# Designing a minibinder against a VOC domain-containing protein

Target sequence: MTVRRAVPDIASRDLERSRSFYTLLGFEEVMRLDGVLGLASPDNPTAQVLLMDAGVPEAVRPDMSVEVEDVDAVHAAVVSSGAEIVYALRDEPWGVRRFFTRDPDGTVVNVLTHRPTPPAPGAPEG

Starting binder sequence: SSEFDEEEVREEIEELVEEMMKFMLYDYDPEYKNVLVEIILEKVRETGNYENVRKVMGRYFLFLF

Computed backbone of the complex, before any changes:
């Protein structure tokens, strides 16, 4: 089981002020939606932060997102440990498979993998 | 009028989906990208927000999680 990325999900009361701050540190804006900004280092693309508008209503909002190679294996290990599952393991229509769990200090962690396409003629070697 | 708005909006959605895929460091199947574009376009039609695609995507689609 391998972690590929760990991205802080930062709640921001003023996205433009937050973007300006992280730009001073050397991040660049690489994705912009209303209420959501993705920032990354131009020299190290895995050095990322996600800025989220704190004013947007949310049922469940993670504090960080962790991309893993095998979310099913990680989910099984997390369940076996007795850790709380806050958002049940599922496939999202935008191509990720994820669940949320709460660490011993109350931090909500989004654990995800990019779902491979279904097997089909000509699928990439797996 | 929606014909012209729809083509221009589709192109904007495609660009934003490509931004998202680059940020996620994820190799999407090109066929799946087209499915995402159509799903998002359908939500744009439902909301009538042809001029604010970023709002539709940010509010209704949490692509990073």

All structures and outcomes here are computed predictions, not experimental measurements.

## 1. L25T, F63L, L64T

What do L25T, F63L and L64T do to the starting binder, our first reference?

Prediction: They are expected to diminish binding and are dropped. In the binder's loop, L25 rests against target R5, P45 and T46, whereas the smaller T25 keeps only P45. L63 trades contact with target W94 for a backbone hydrogen bond to R98, while T64 settles against W94. Reduced loop packing may contribute to the loss.

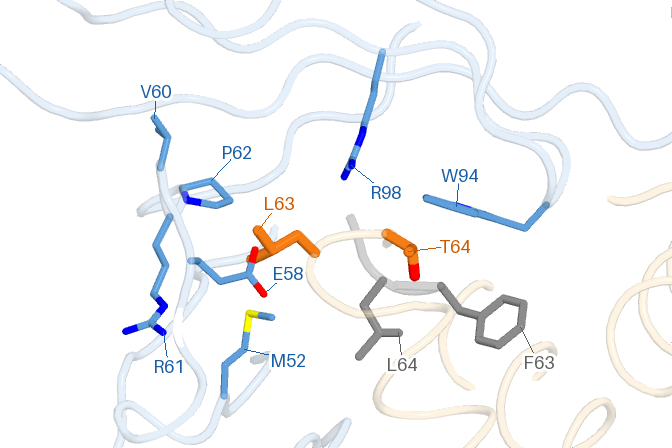
F63L and L64T near target W94 and R98, with the old binder overlaid on the new pose, old side chains gray, new ones orange and target residues blue. Each close-up shows one of several predicted models, with close polar atoms joined by dashes; only those that persist from model to model count as bonds in the text.

## 2. L25G, M57F

How does the binder fare with L25G in the loop and M57F in helix 3?

Prediction: It is modelled to bind far more weakly, so the reference stands. No reliable pose emerges. Glycine removes the side chain that meets target R5, P45 and T46, and phenylalanine may fit poorly where the flexible M57 lies against target L33.

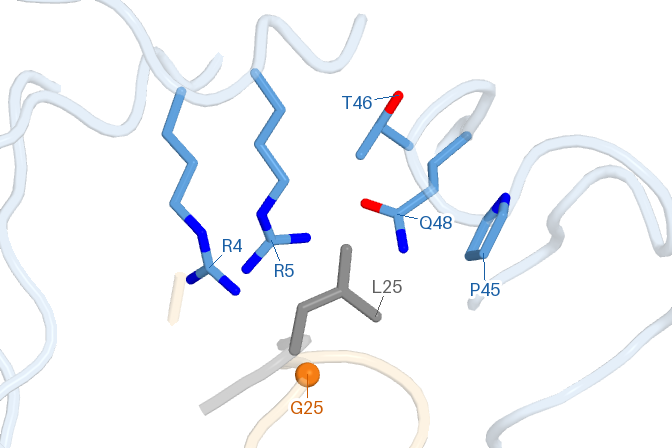
L25G beside target R5, P45 and T46.

## 3. F61Y, F65Q

What follows from F61Y in helix 3 and F65Q at the C-terminus?

Prediction: The pair is predicted to boost binding, and both mutations enter the reference. Binder F61 has no stable partner, but Y61 reaches target W94. F65 lies against target L50 and makes a backbone hydrogen bond to R98; Q65 instead bonds to R5 and, through its backbone, N110. A polar terminus may suit these polar neighbors, though either mutation could supply the gain.

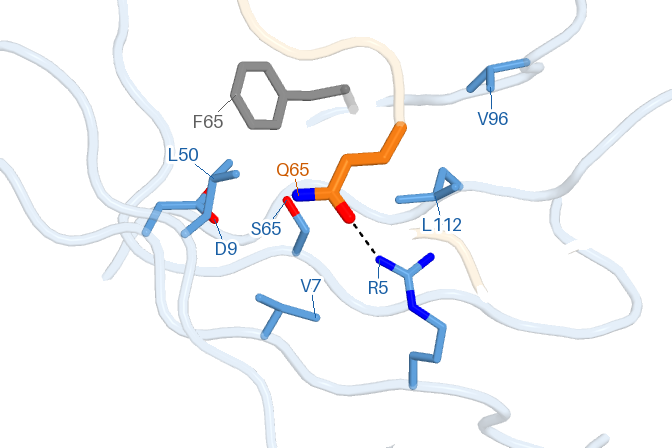
F65Q among target R5, D9, L50 and S65.

## 4. F23T, Q65I

What happens when F23T in helix 1 accompanies Q65I?

Prediction: Computed binding falls sharply, and neither is kept. The variant cannot be placed with confidence. In the reference, binder F23 covers target M31, G38, Q48 and L50, a strand surface that threonine is probably too small to span. Isoleucine also lacks the amide with which Q65 bonds to target R5.

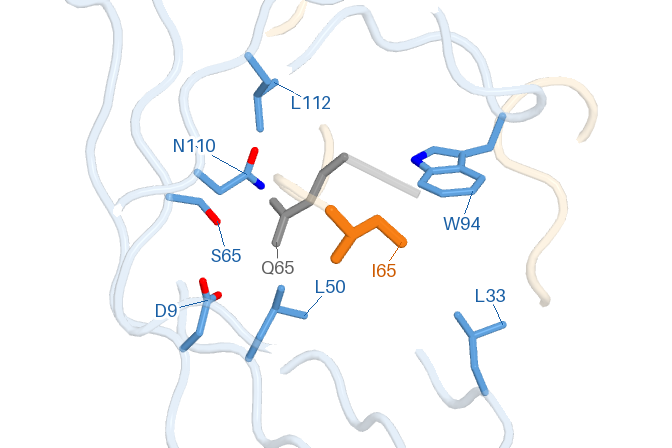
Q65I near target D9, L50, S65 and N110.

## 5. L62T, F63V, L64I

How do L62T, F63V and L64I, at the end of helix 3, affect binding?

Prediction: This variant is expected to bind more weakly and is set aside. Binder L62 touches target E58; T62 hydrogen-bonds to it and meets M52. V63 gives up target M52 for a backbone bond to R98, and I64 stays against W94 while adding backbone bonds to W94 and R98. These contacts do not readily explain the decline.

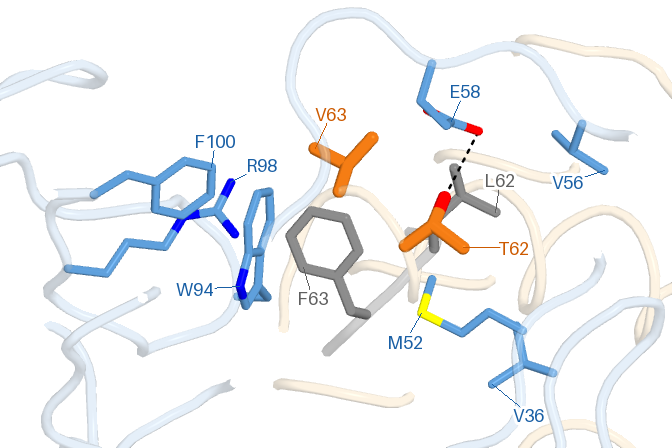
L62T and F63V with target M52, E58, W94 and R98.

## 6. E38F, G58H

What is the effect of E38F in helix 2 with G58H in helix 3?

Prediction: Together they diminish predicted binding, leaving the reference unchanged. Binder position 38 only grazes the target in either form. G58 barely reaches target L33, D34 and V36, whereas H58 presses against D34, G35 and V56 and bonds to the D34 backbone. The added contacts leave the loss unexplained, although an exposed phenylalanine could carry a cost.

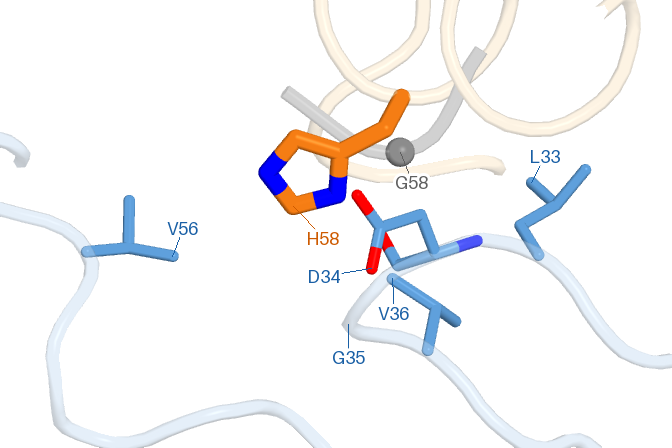
G58H next to target D34, G35 and V56.

## 7. E31L, G58R

How does G58R perform when paired with E31L in helix 2?

Prediction: Weaker binding is expected, and both are discarded. Binder L31 only brushes target P118. R58 lies along target D34, G35, V36 and V56 but brings its positive charge near target R61. The pose shifts, and binder E19, K22 and L25 lose contacts with target R32, V30 and R5, respectively. As with histidine, bulk at position 58 may be unwelcome, here compounded by repulsion.

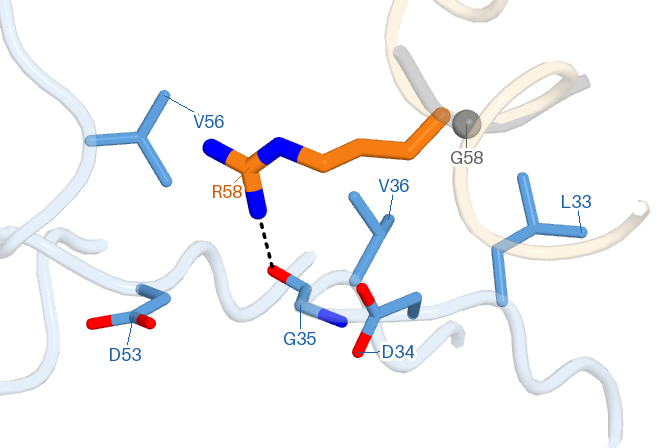
G58R alongside target D34, G35, V36 and V56.

## 8. E31T, R54Q, F63S

What comes of combining E31T with R54Q and F63S in helix 3?

Prediction: The combination is predicted to diminish binding and is not retained. Binder position 31 still has no steady partner, and Q54 preserves the contacts of R54 with target R32, L33 and D34. S63 exchanges packing against target M52 for a backbone bond to R98. Losing the aromatic ring is one plausible cost; losing positive charge near target D34 is another.

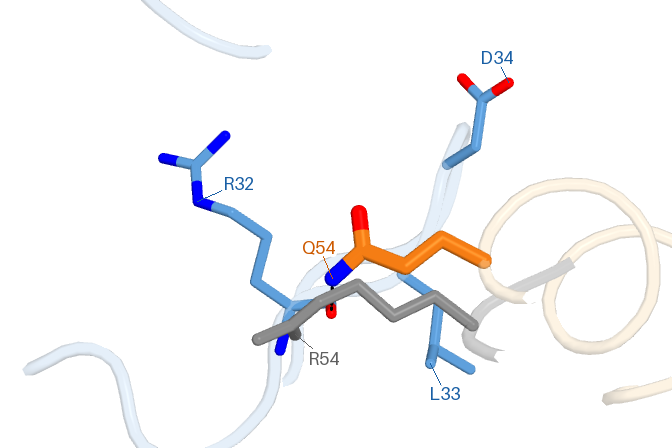
R54Q against target R32, L33 and D34.

## 9. M20K, E38R, R54D

How does the binder respond to the charge changes M20K, E38R and R54D?

Prediction: It is expected to bind much more weakly, and the reference stays. With no dependable pose, explanations rest on the old contacts. M20K puts a charge where helix 1 meets the nonpolar target M31, and R54D places an acid near target D34, inviting repulsion. Binder E38 is peripheral, making its mutation a less obvious cause.

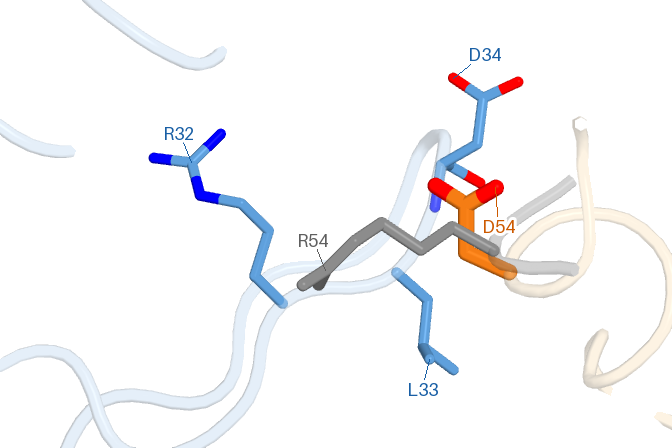
R54D near target R32, L33 and D34, with the variant overlaid on the reference pose.

## 10. L36M, Q65N

What do the conservative mutations L36M, in helix 2, and Q65N bring?

Prediction: Modelled binding weakens, so neither carries forward. Binder L36 sits against target W94, which M36 scarcely touches. The shorter N65 loses the bonds to target R5 and N110 and only skims E92, W94 and R98 as the pose shifts. Shape and reach may matter even when the chemistry is similar.

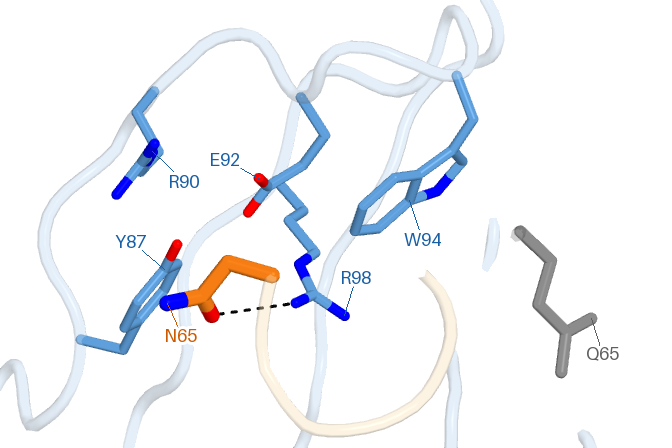
Q65N near target E92, W94 and R98, with the old binder overlaid on the new pose.

## 11. E19Q, L62H

Where do E19Q in helix 1 and L62H in helix 3 lead?

Prediction: The variant is predicted to bind more tightly and becomes the reference. Binder Q19, like E19, touches target M31 and bonds to the R32 backbone. H62 leaves target E58 and lightly contacts A59, V60 and R98. Elsewhere, binder F23, V35 and I39 gain packing against target L39, P93 and W94, respectively, so the benefit may come from better overall seating.

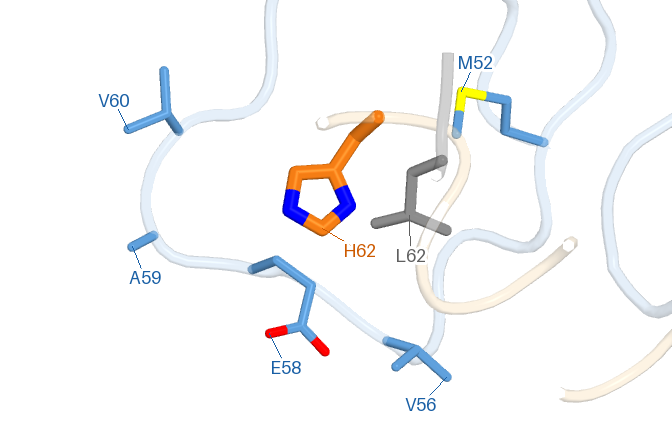
L62H beside target E58, A59 and V60.

## 12. D27E, L36Y

What results from D27E in the loop together with L36Y?

Prediction: They are expected to diminish binding greatly and are dropped. E27 loses only a faint contact with target R4. Y36 barely reaches target W94, against which leucine fits, and binder Q65 loses the hydrogen bond it makes to target D9 in the reference. The larger ring may be a poor shape for the space beside W94.

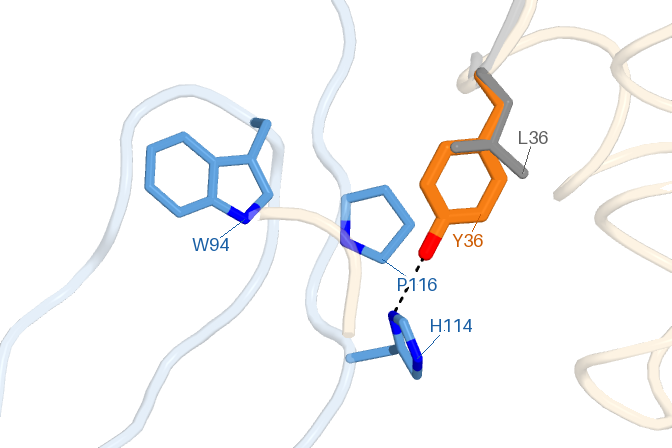
L36Y near target W94, H114 and P116, with the old binder overlaid on the new pose.

## 13. H62Y, Q65V

How do H62Y and Q65V compare with the reference?

Prediction: Far weaker binding is computed, and both are rejected. Y62 engages target E58, W94 and R98, while V65 swaps bonds to D9 and R98 for packing against target L50, S65 and L112 and a backbone bond to N110. However, the pose shifts, separating binder Q19 from target M31 and R32, and binder K22 from target V30. Local gains seem to come at the expense of helix 1.

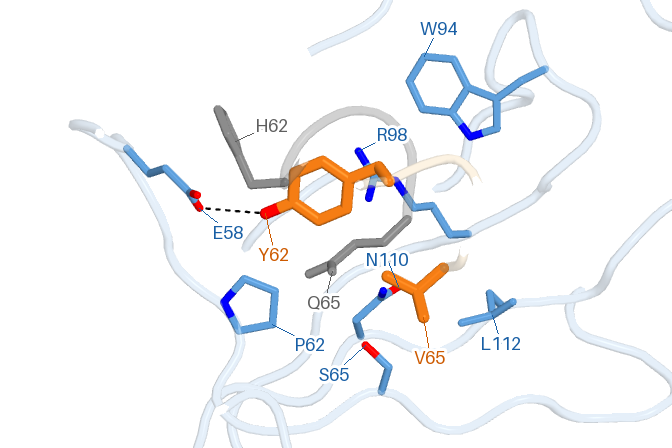
H62Y and Q65V among target E58, S65, W94, R98 and L112.

## 14. L36K, M57L, F63M

What happens with L36K, M57L and F63M?

Prediction: Expected binding drops steeply, so the reference holds. Binder L57 still meets target L33, and M63 keeps target W94 but loses the backbone bond to R98. K36 only grazes W94, and binder Y26 loses its bond to that residue's backbone. Replacing a snug leucine with a charged, flexible chain may loosen the hold on this target loop.

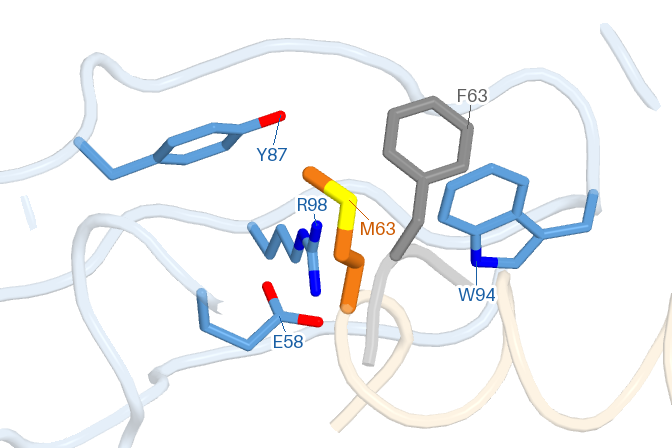
F63M with target E58, Y87, W94 and R98.

## 15. Y26T, R54W

What is the outcome of Y26T in the loop plus R54W?

Prediction: The binder is modelled to bind more weakly, and neither is adopted. T26 still touches target H114 but loses tyrosine's bond to the W94 backbone. W54 retains target L33 and D34 but loses arginine's bond to the R32 backbone. Both positions may need a polar group with suitable reach.

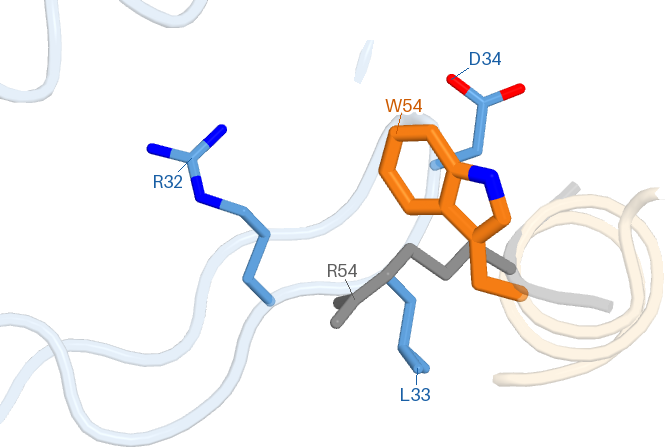
R54W beside target R32, L33 and D34.

## 16. M24Q, V35I, F63M

How do M24Q in helix 1, V35I in helix 2 and F63M act together?

Prediction: Computed binding is essentially unchanged, and the reference is kept. Binder Q24 loses the backbone bond to target R5. I35 and M63 both leave target W94 while keeping P93 and R98, respectively, and binder L25 gains target R4. The contacts do not show why these losses cost so little.

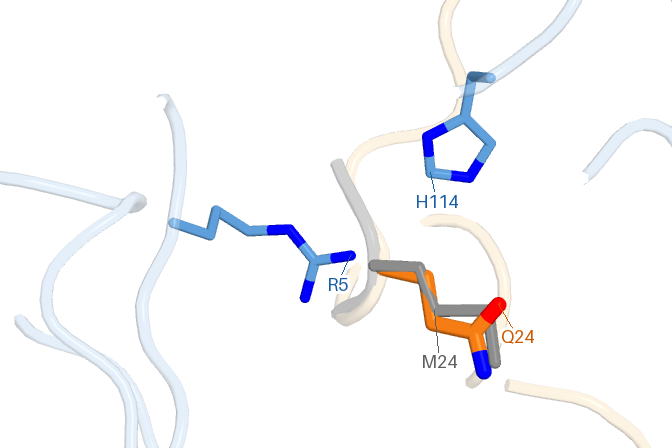
M24Q near target R5 and H114.

## 17. M24Q, V35I, L36K

What if M24Q and V35I come with L36K instead?

Prediction: This set is predicted to diminish binding severely and is discarded. K36 bonds to the backbone of target W94 in place of leucine's packing. The pose shifts, I35 moves to target T117, and binder Y26 and Y32 lose contacts with W94. Comparison with variant 16 points to L36K, although the two also differ at position 63.

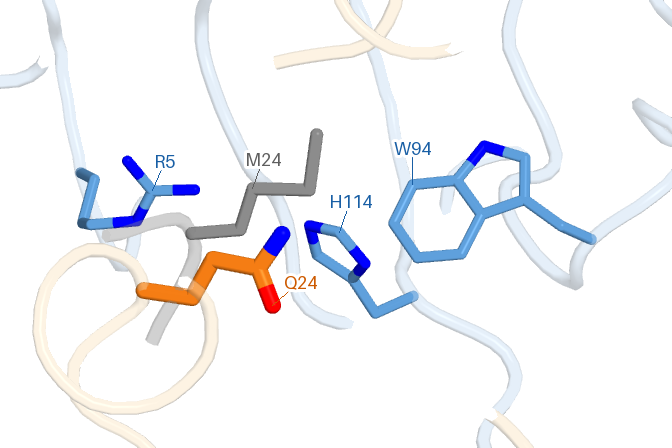
M24Q with target R5, W94 and H114.

## 18. M24Q, Y28P, L64F

What does M24Q do alongside Y28P in the loop and L64F in helix 3?

Prediction: The trio is expected to boost binding and joins the reference. Q24 keeps the backbone bond to target R5. Binder Y28 has no lasting contact, but P28 rests on target P116, and binder Y26 gains P116 and a bond to the G95 backbone. F64 largely gives up leucine's contact with target W94. Proline may steady the binder's loop, though its effect is not isolated.

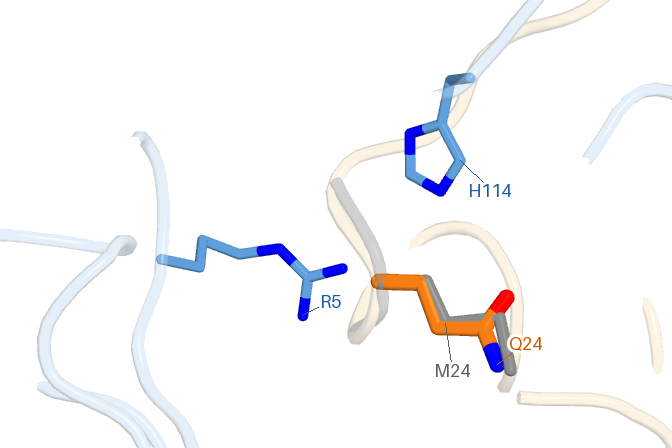
M24Q beside target R5 and H114.

## 19. F23T, Y60K

How does F23T fare with Y60K in helix 3?

Prediction: The variant is predicted to bind far more weakly and is not kept. Binder F23 spans target V30, M31, G38, L39, Q48 and L50; T23 retains only V30 and the backbone bond to Q48. Binder position 60 has no steady contact before or after, so the missing phenyl ring is the likelier cause, consistent with variant 4.

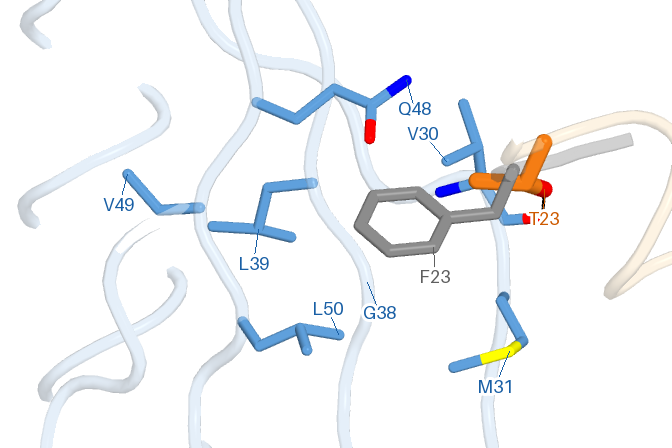
F23T among target V30, M31, G38, L39, Q48 and L50.

## The final design

Variant 18 is the best overall and is predicted to bind far more tightly than the start, with a confidently modelled interface. It carries E19Q, M24Q, Y28P, F61Y, L62H, L64F and F65Q.

Final sequence: SSEFDEEEVREEIEELVEQMMKFQLYDPDPEYKNVLVEIILEKVRETGNYENVRKVMGRYYHFFQ

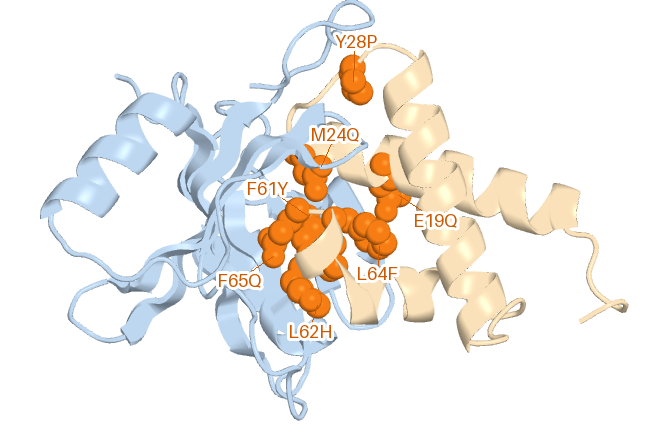
The whole final complex, with the target pale blue, the binder pale orange and side chains that differ from the start as orange spheres.

## What this target wants from a binder

The predictions favor nonpolar cover for the target's strands: a large aromatic at binder position 23, supported by M20, M57 and Y61 around target M31, L33 and L50. They also favor enclosing target P93 and W94 with binder Y32, V35, L36, I39 and F63. Leucine appears especially suited to position 36, since every variant replacing it has weaker predicted binding.

Around these patches, the models favor long polar side chains: binder Q19 and R54 bonding to the target R32 backbone, and glutamine at the C-terminus. In the binder's loop, they favor L25 against target P45 and T46, Y26 reaching the W94 and G95 backbones, and P28 against P116.

Because mutations come in groups, individual preferences remain inferences. The predictions argue against shrinking binder F23 or L25, adding bulk at G58, putting charge at position 20 or 36, placing an acid near target D34, and swapping binder Q65 for a branched nonpolar residue. They also disfavor new local contacts that pull helix 1 away from the target.